Biochemist: What is the target, and where is the site?

Structural biologist: It is a putative Pseudomonas lipoprotein, possibly just one domain of it. The site is mostly strands, with adjoining loops. All structures and binding changes here are computed, not measured in a lab.

Biochemist: The binder is a nanobody, and both chains are numbered sequentially.

Target: MHVNGNKPAWNVNVSGKGMVLEREGLAPLALPYVEEKLPDGSFSVSSEANNQRIEIWVAPQRCVDSVNGSVQHLTAELRINGQAQRGCGYYGGSRDE

Starting binder: QVQLVESGGGLVQPGGSLRLSCAASGFTYSFPAMAWFRQAPGKEREGVSWLSLIFGSPTYVDSVKDRFTISRHNANNTVYLQMNMLKPEDTAIYYCAAETRYRSGGPDIYVDYWGQGTQVTVSS

In silico complex, binder last:
Amino acid sequence: MHVNGNKPAWNVNVSGKGMVLEREGLAPLALPYVEEKLPDGSFSVSSEANNQRIEIWVAPQRCVDSVNGSVQHLTAELRINGQAQRGCGYYGGSRDE
Amino acid sequence: QVQLVESGGGLVQPGGSLRLSCAASGFTYSFPAMAWFRQAPGKEREGVSWLSLIFGSPTYVDSVKDRFTISRHNANNTVYLQMNMLKPEDTAIYYCAAETRYRSGGPDIYVDYWGQGTQVTVSS
Repeated sequence: MHVNGNKPAWNVNVSGKGMVLEREGLAPLALPYVEEKLPDGSFSVSSEANNQRIEIWVAPQRCVDSVNGSVQHLTAELRINGQAQRGCGYYGGSRDE
Repeated sequence: QVQLVESGGGLVQPGGSLRLSCAASGFTYSFPAMAWFRQAPGKEREGVSWLSLIFGSPTYVDSVKDRFTISRHNANNTVYLQMNMLKPEDTAIYYCAAETRYRSGGPDIYVDYWGQGTQVTVSS
């Protein structure tokens, strides 16, 4: 699964190997994660790093990429210590799995 | 055809409370988010609070944090703003806003529809 957002730019790749978070101007984080399924077909993945709780919330709803205008099939939200950042996503493996 | 109708404004003393409501009508789909904005005389319209209707995530600007609470009706596109410990600086026209398409970009929403506004006046 891949999700990304803008203002600021960030992206997350979630696979069987773990979760990789990249943020503009910060070093990448490669983390283990816990997945939780939600009643409406939504789910979350969560981890912790440097005393920060990191969550990705995902719903199977259309999302418009604010930079290129493309429509993605997943609506996403990155939460770091409860601070939410909007994102879009799609299913698919990392090229480097 | 989409209409957002605000209610619950009025005159209140400093330290008082008001609850604003925004009812949406004339639509066939759920909004991804709804929000409250305000505009004081001679100032630009500013965001106050946002609610994701997809994830339930509230957002507040720092000046109203811990005093205002955004919430929704469980079954429809109605949002509320509970305003506690009101100050004279909260005096403004409060506008409801709605987004029709979820967009990936910061914490901000892209407003597609505006309400007509409801006046809130905080004065002794």

How do they meet?

Structural biologist: In CDR2, binder Phe55 lies against target Trp57, Val58 and Ala59, while Ser57 hydrogen-bonds to target Glu77 and Arg79. In CDR3, Tyr102 and Ser104 pair backbones with target Val64, and Glu99 forms a salt bridge with target Arg86. Each mutant is compared with the baseline, the best binder so far.

Biochemist: Do phenylalanine 55 to leucine, arginine 101 to leucine and serine 104 to tyrosine improve recognition?

Structural biologist: No, predicted recognition worsens greatly. No reliable complex emerges. Leucine may underfill Phe55's hydrophobic patch, and tyrosine may crowd the spot where Ser104 bonds to target Ser66.

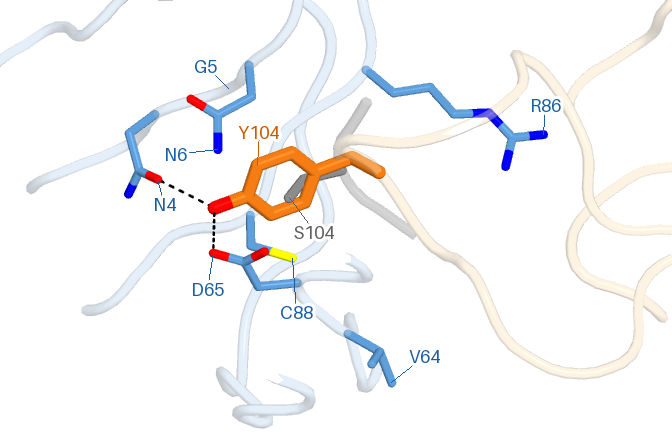
Serine 104 to tyrosine near target Asn6, Val64 and Cys88, with old side chains gray, new ones orange and target residues blue. The close-ups each come from a single predicted structure, whose polar contacts are dashed; the text follows the consensus of the predictions, so the two can differ.

Biochemist: Is it correct that phenylalanine 55 to proline with serine 57 to proline outperforms the baseline?

Structural biologist: Incorrect; it is predicted to underperform badly. Its placement is uncertain, but the prolines remove an aromatic ring and the hydroxyl serving target Glu77 and Arg79, and may distort CDR2.

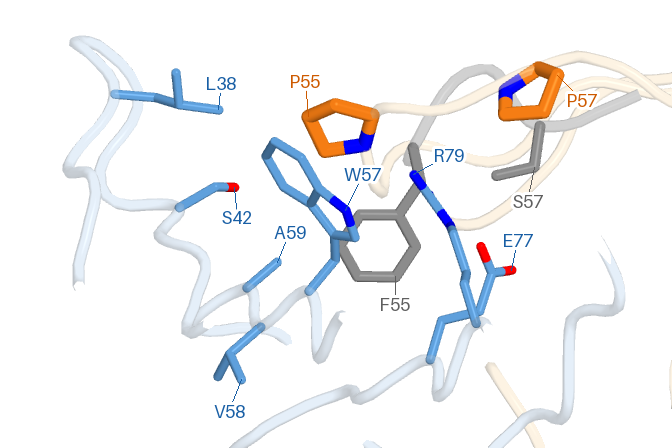
Prolines at 55 and 57 near target Trp57, Glu77 and Arg79.

Biochemist: Should I expect a boost from isoleucine 54 to leucine, arginine 101 to aspartate and arginine 103 to tyrosine?

Structural biologist: No, expect a decline. Leu54 keeps isoleucine's contacts with target Gln61 and Thr75. Both arginines touched target Val64; their replacements still do, with Asp101 adding a salt bridge to target Arg62 and Tyr103 reaching target Ser66 and Arg86. These contacts don't explain the decline.

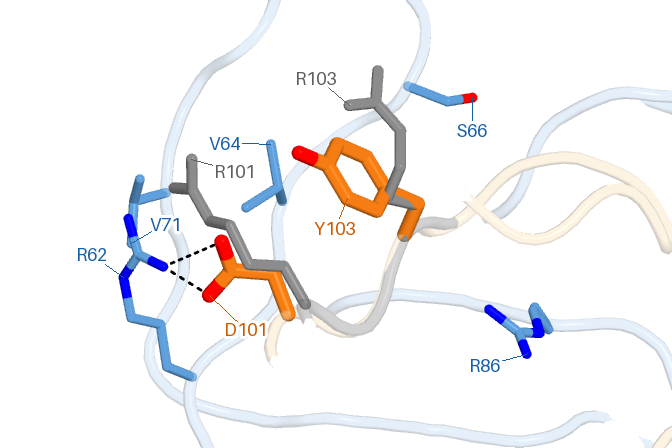
Arginine 101 to aspartate and arginine 103 to tyrosine near target Arg62, Val64 and Ser66.

Biochemist: With glutamate 99 to aspartate and glycine 105 to serine, is affinity gained or lost?

Structural biologist: Much predicted affinity is lost. The binder finds no dependable position. Aspartate keeps the charge that pairs with target Arg86, whereas serine may hinder a turn that glycine allows beside target Asn6 and Ser66.

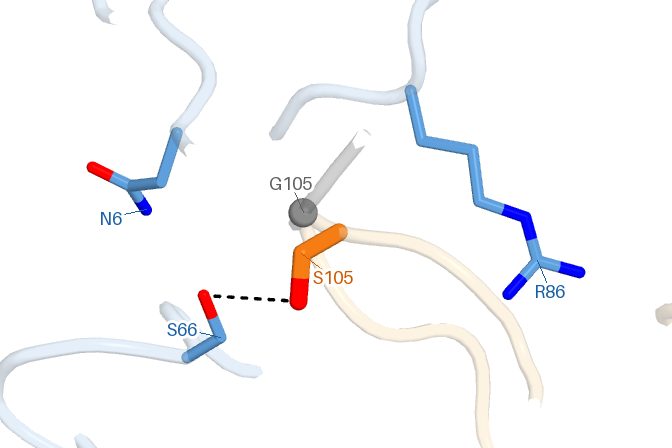
Glycine 105 to serine near target Asn6, Ser66 and Arg86.

Biochemist: Would serine 52 to phenylalanine and isoleucine 109 to aspartate loosen the hold?

Structural biologist: No, the modelled hold tightens, and both carry into a new baseline. Ser52 only grazed target Glu77; Phe52 rests against target Arg86, whose flat, charged group suits an aromatic partner. Ile109 brushed that arginine, while Asp109 has no consistent contact here. The ring plausibly helps, though neither mutation is tested alone.

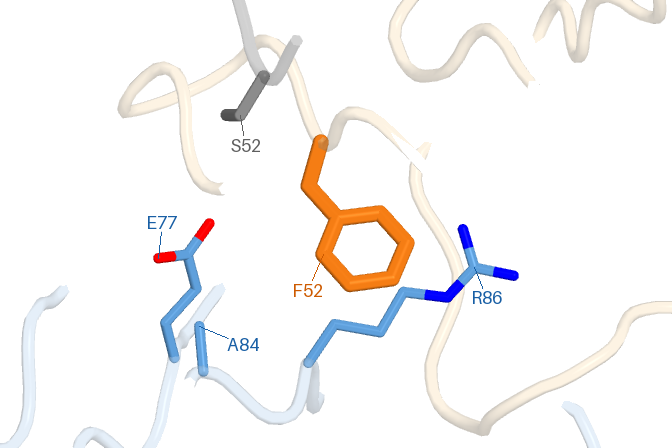
Serine 52 to phenylalanine near target Glu77, Ala84 and Arg86.

Biochemist: Any penalty from phenylalanine 55 to tryptophan, serine 57 to asparagine and serine 104 to threonine?

Structural biologist: Yes, a heavy predicted penalty. No trustworthy arrangement appears. Each replacement enlarges a side chain already engaging the target, so these sites may have little room to spare.

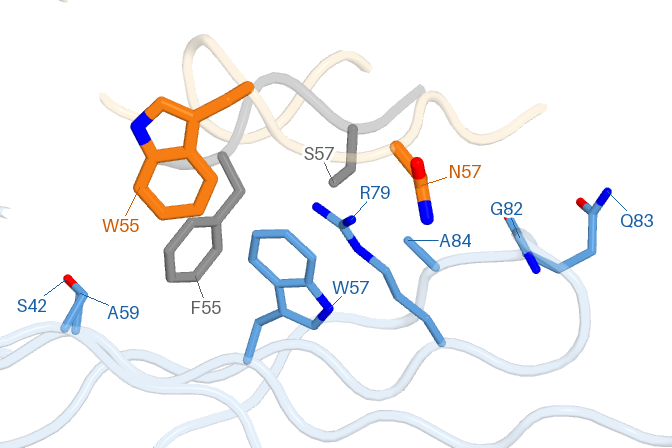
Tryptophan 55 and asparagine 57, overlaid on the baseline pose, near target Trp57, Ala59 and Arg79.

Biochemist: Do leucine 53 to serine, arginine 101 to serine and aspartate 108 to isoleucine improve recognition?

Structural biologist: No, computed recognition worsens. Position 101 trades contact with target Val64 for a hydrogen bond to target Arg62. Position 53 stays off the target, and Ile108 merely skims target Arg86. Binder Ile54 and Tyr102 leave target Ala59 and Gln61, respectively, but Tyr102 gains other contacts, leaving the cause unclear.

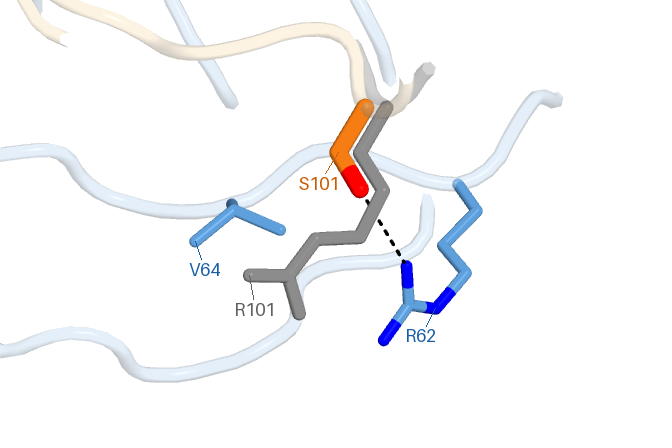
Arginine 101 to serine near target Arg62 and Val64.

Biochemist: Does a mutant with alanine 33 to valine, glycine 106 to arginine and aspartate 108 to glutamate outperform the baseline?

Structural biologist: It falls far short in the prediction. The complex is unresolved. Gly106 had bonded backbone to backbone with target Asn6; arginine may crowd that approach and repel target Lys7 or Arg86. The other positions had little or no contact.

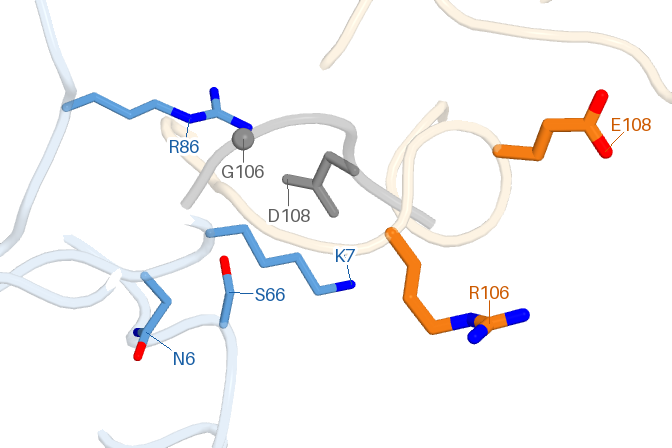
Arginine 106 and glutamate 108, overlaid on the baseline pose, near target Asn6, Lys7 and Arg86.

Biochemist: Should arginine 101 to threonine, tyrosine 102 to phenylalanine and aspartate 108 to glutamate boost binding?

Structural biologist: No, expect a steep decline. Thr101 still touches target Val64, and Glu108 has no steady partner. Without its hydroxyl, ring 102 leaves target Gln61 for Arg86. Binder Gly105 and Gly106 lose backbone bonds to target Arg86 and Asn6, suggesting that CDR3 sits less well.

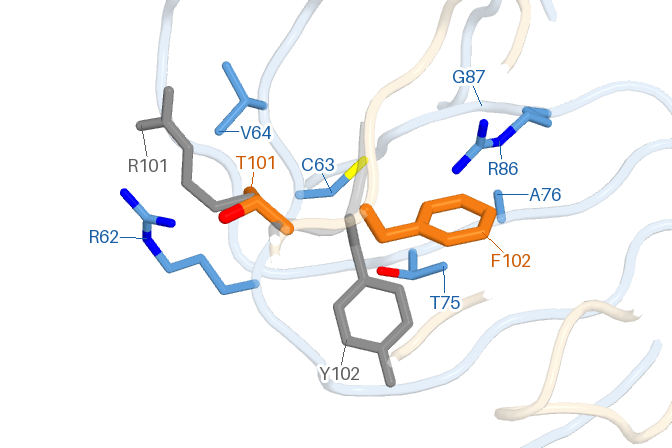
Tyrosine 102 to phenylalanine and arginine 101 to threonine near target Val64, Thr75 and Arg86.

Biochemist: Is affinity gained or lost with phenylalanine 55 to isoleucine, arginine 101 to tyrosine and tyrosine 110 to aspartate?

Structural biologist: Predicted affinity drops sharply. No credible docking remains. Branched isoleucine may match the patch at target Trp57 less well than a flat ring, but contacts from 101 to target Val64 and, faintly, 110 to target Ser66 are also at stake.

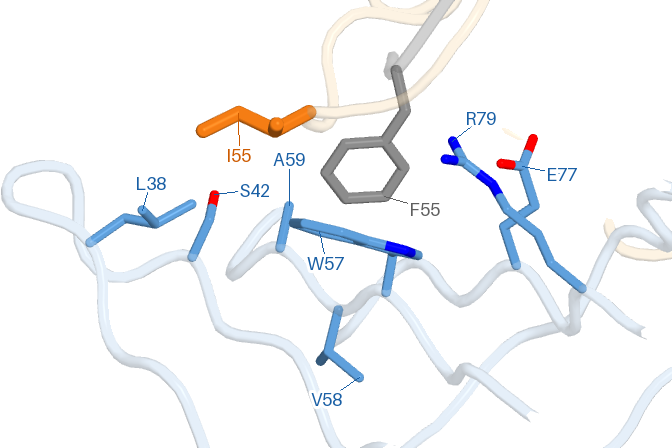
Phenylalanine 55 to isoleucine near target Trp57, Val58 and Ala59.

Biochemist: Would phenylalanine 52 to tyrosine, serine 57 to aspartate and arginine 101 to histidine loosen the hold?

Structural biologist: Yes, the modelled hold loosens greatly. Tyr52 and His101 retain contact with target Arg86 and Val64, respectively. Asp57 replaces serine's hydrogen bonds with a salt bridge to target Arg79, but may clash in charge with neighboring Glu77. Binder Gly106 also loses its bond to target Asn6.

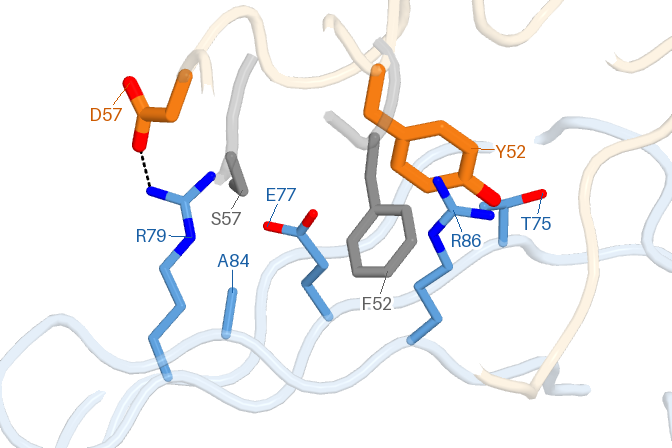
Phenylalanine 52 to tyrosine and serine 57 to aspartate near target Glu77, Arg79 and Arg86.

Biochemist: Any penalty from phenylalanine 52 to aspartate and serine 57 to arginine?

Structural biologist: Yes, a large computed one. Asp52 gives up the ring against target Arg86 and sits near target Glu77, while Arg57 loses serine's bonds and approaches target Arg79. Both meet like charges, which probably repel them.

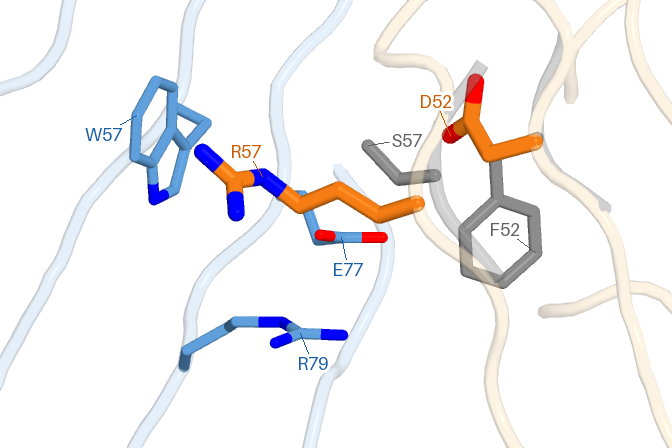
Aspartate 52 and arginine 57, with the old binder overlaid on the new pose, near target Glu77 and Arg79.

Biochemist: Do tyrosine 102 to valine, serine 104 to tryptophan and proline 107 to arginine improve recognition?

Structural biologist: No, predicted recognition is far poorer. The binder's position is indeterminate. Valine probably cannot span target Gln61, Cys63 and Thr75 as tyrosine did, and tryptophan may obstruct backbone pairing with target Val64. Pro107 had no lasting contact.

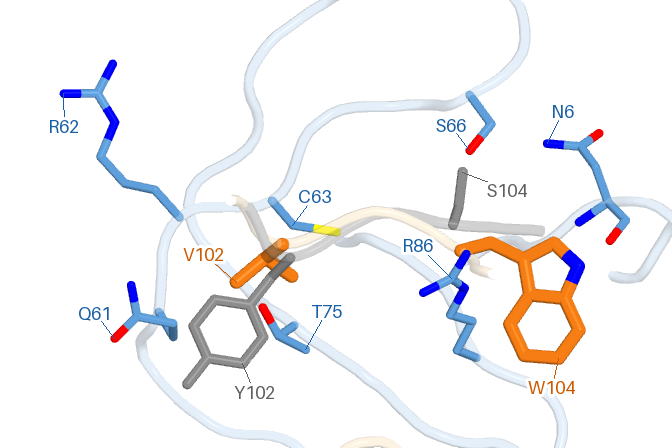
Tryptophan 104 and valine 102, overlaid on the baseline pose, near target Cys63, Ser66 and Thr75.

Biochemist: Is it correct that proline 32 to alanine, isoleucine 54 to leucine and glutamate 99 to aspartate together outperform the baseline?

Structural biologist: Correct, by a wide predicted margin, and all join the baseline. Position 32 stays off the target, Leu54 still meets target Ala59, Gln61 and Thr75, and Asp99 keeps the bridge to target Arg86. Binder Phe52 now reaches target Glu77 and Gln85, and Phe55 reaches target Ser42, suggesting better seating, although Arg101 leaves target Val64. Leu54 and Asp99 each appeared in poorer mutants, so their companions or background probably mattered.

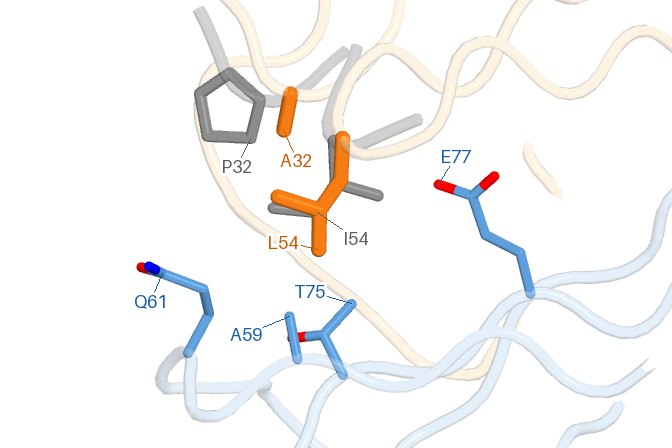
Isoleucine 54 to leucine and proline 32 to alanine, with target Ala59, Gln61 and Thr75.

Biochemist: Should I expect a boost from serine 57 to arginine and threonine 59 to valine?

Structural biologist: No, expect a severe decline. Arg57 again abandons serine's bonds and faces target Arg79's positive charge, despite reaching target Gly82 and Ala84. Valine lacks threonine's hydroxyl and loses its hydrogen bonds to target Gln83 and Ala84.

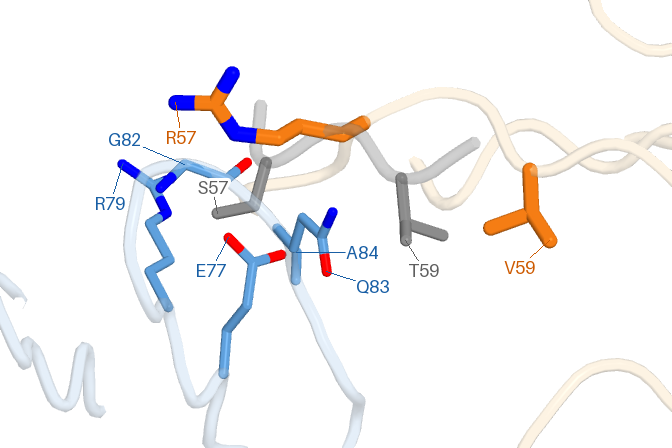
Serine 57 to arginine and threonine 59 to valine near target Arg79, Gln83 and Ala84.

Biochemist: With leucine 54 to arginine and serine 104 to leucine, is affinity gained or lost?

Structural biologist: Predicted affinity falls a long way. No convincing complex forms. Arginine brings charge to an uncharged contact at target Ala59, Gln61 and Thr75, while Leu104 removes the hydroxyl bonding to target Ser66 and may be too bulky.

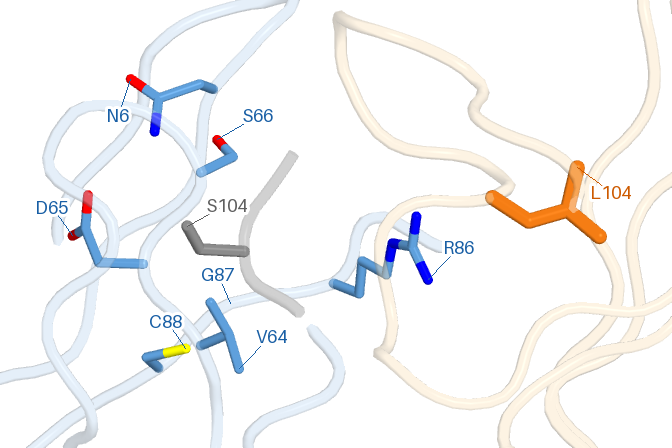
Serine 104 to leucine, overlaid on the baseline pose, near target Val64, Ser66 and Cys88.

Biochemist: Which design is best overall?

Structural biologist: The one carrying Ala32, Phe52, Leu54, Asp99 and Asp109. It is predicted to bind far better than the start, with a well-defined interface in which Asp109 forms a salt bridge with target Lys7.

Final binder: QVQLVESGGGLVQPGGSLRLSCAASGFTYSFAAMAWFRQAPGKEREGVSWLFLLFGSPTYVDSVKDRFTISRHNANNTVYLQMNMLKPEDTAIYYCAADTRYRSGGPDDYVDYWGQGTQVTVSS

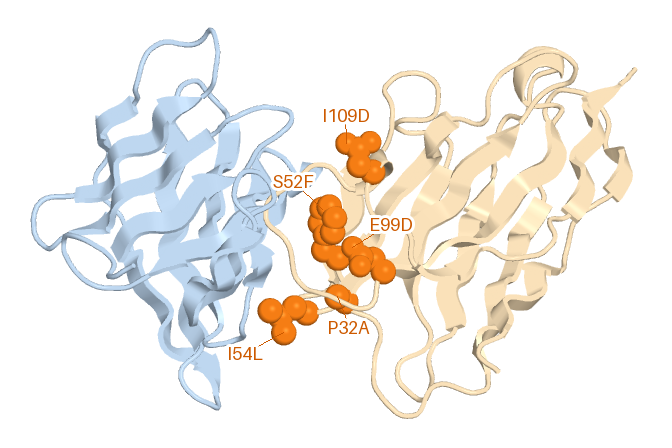
The final complex, with target pale blue, binder pale orange and side chains differing from the start as orange spheres.

Biochemist: So what does this target want?

Structural biologist: In CDR2, the predictions favor phenylalanine at 52 against target Arg86, an aliphatic residue at 54, and phenylalanine at 55 against target Trp57. They favor small hydroxyl side chains at 57, serving target Glu77 and Arg79, and at 59, serving target Gln83 and Ala84. In CDR3, they favor an acid at 99 for target Arg86, tyrosine at 102, and serine at 104 followed by glycines, letting the backbone bond to target Asn6, Val64 and Ser66.

They disfavor bulk at 104 through 106, replacing Phe55, and either charge at 57; a new salt bridge alone guarantees nothing. Because mutations always come in groups, each preference remains an inference.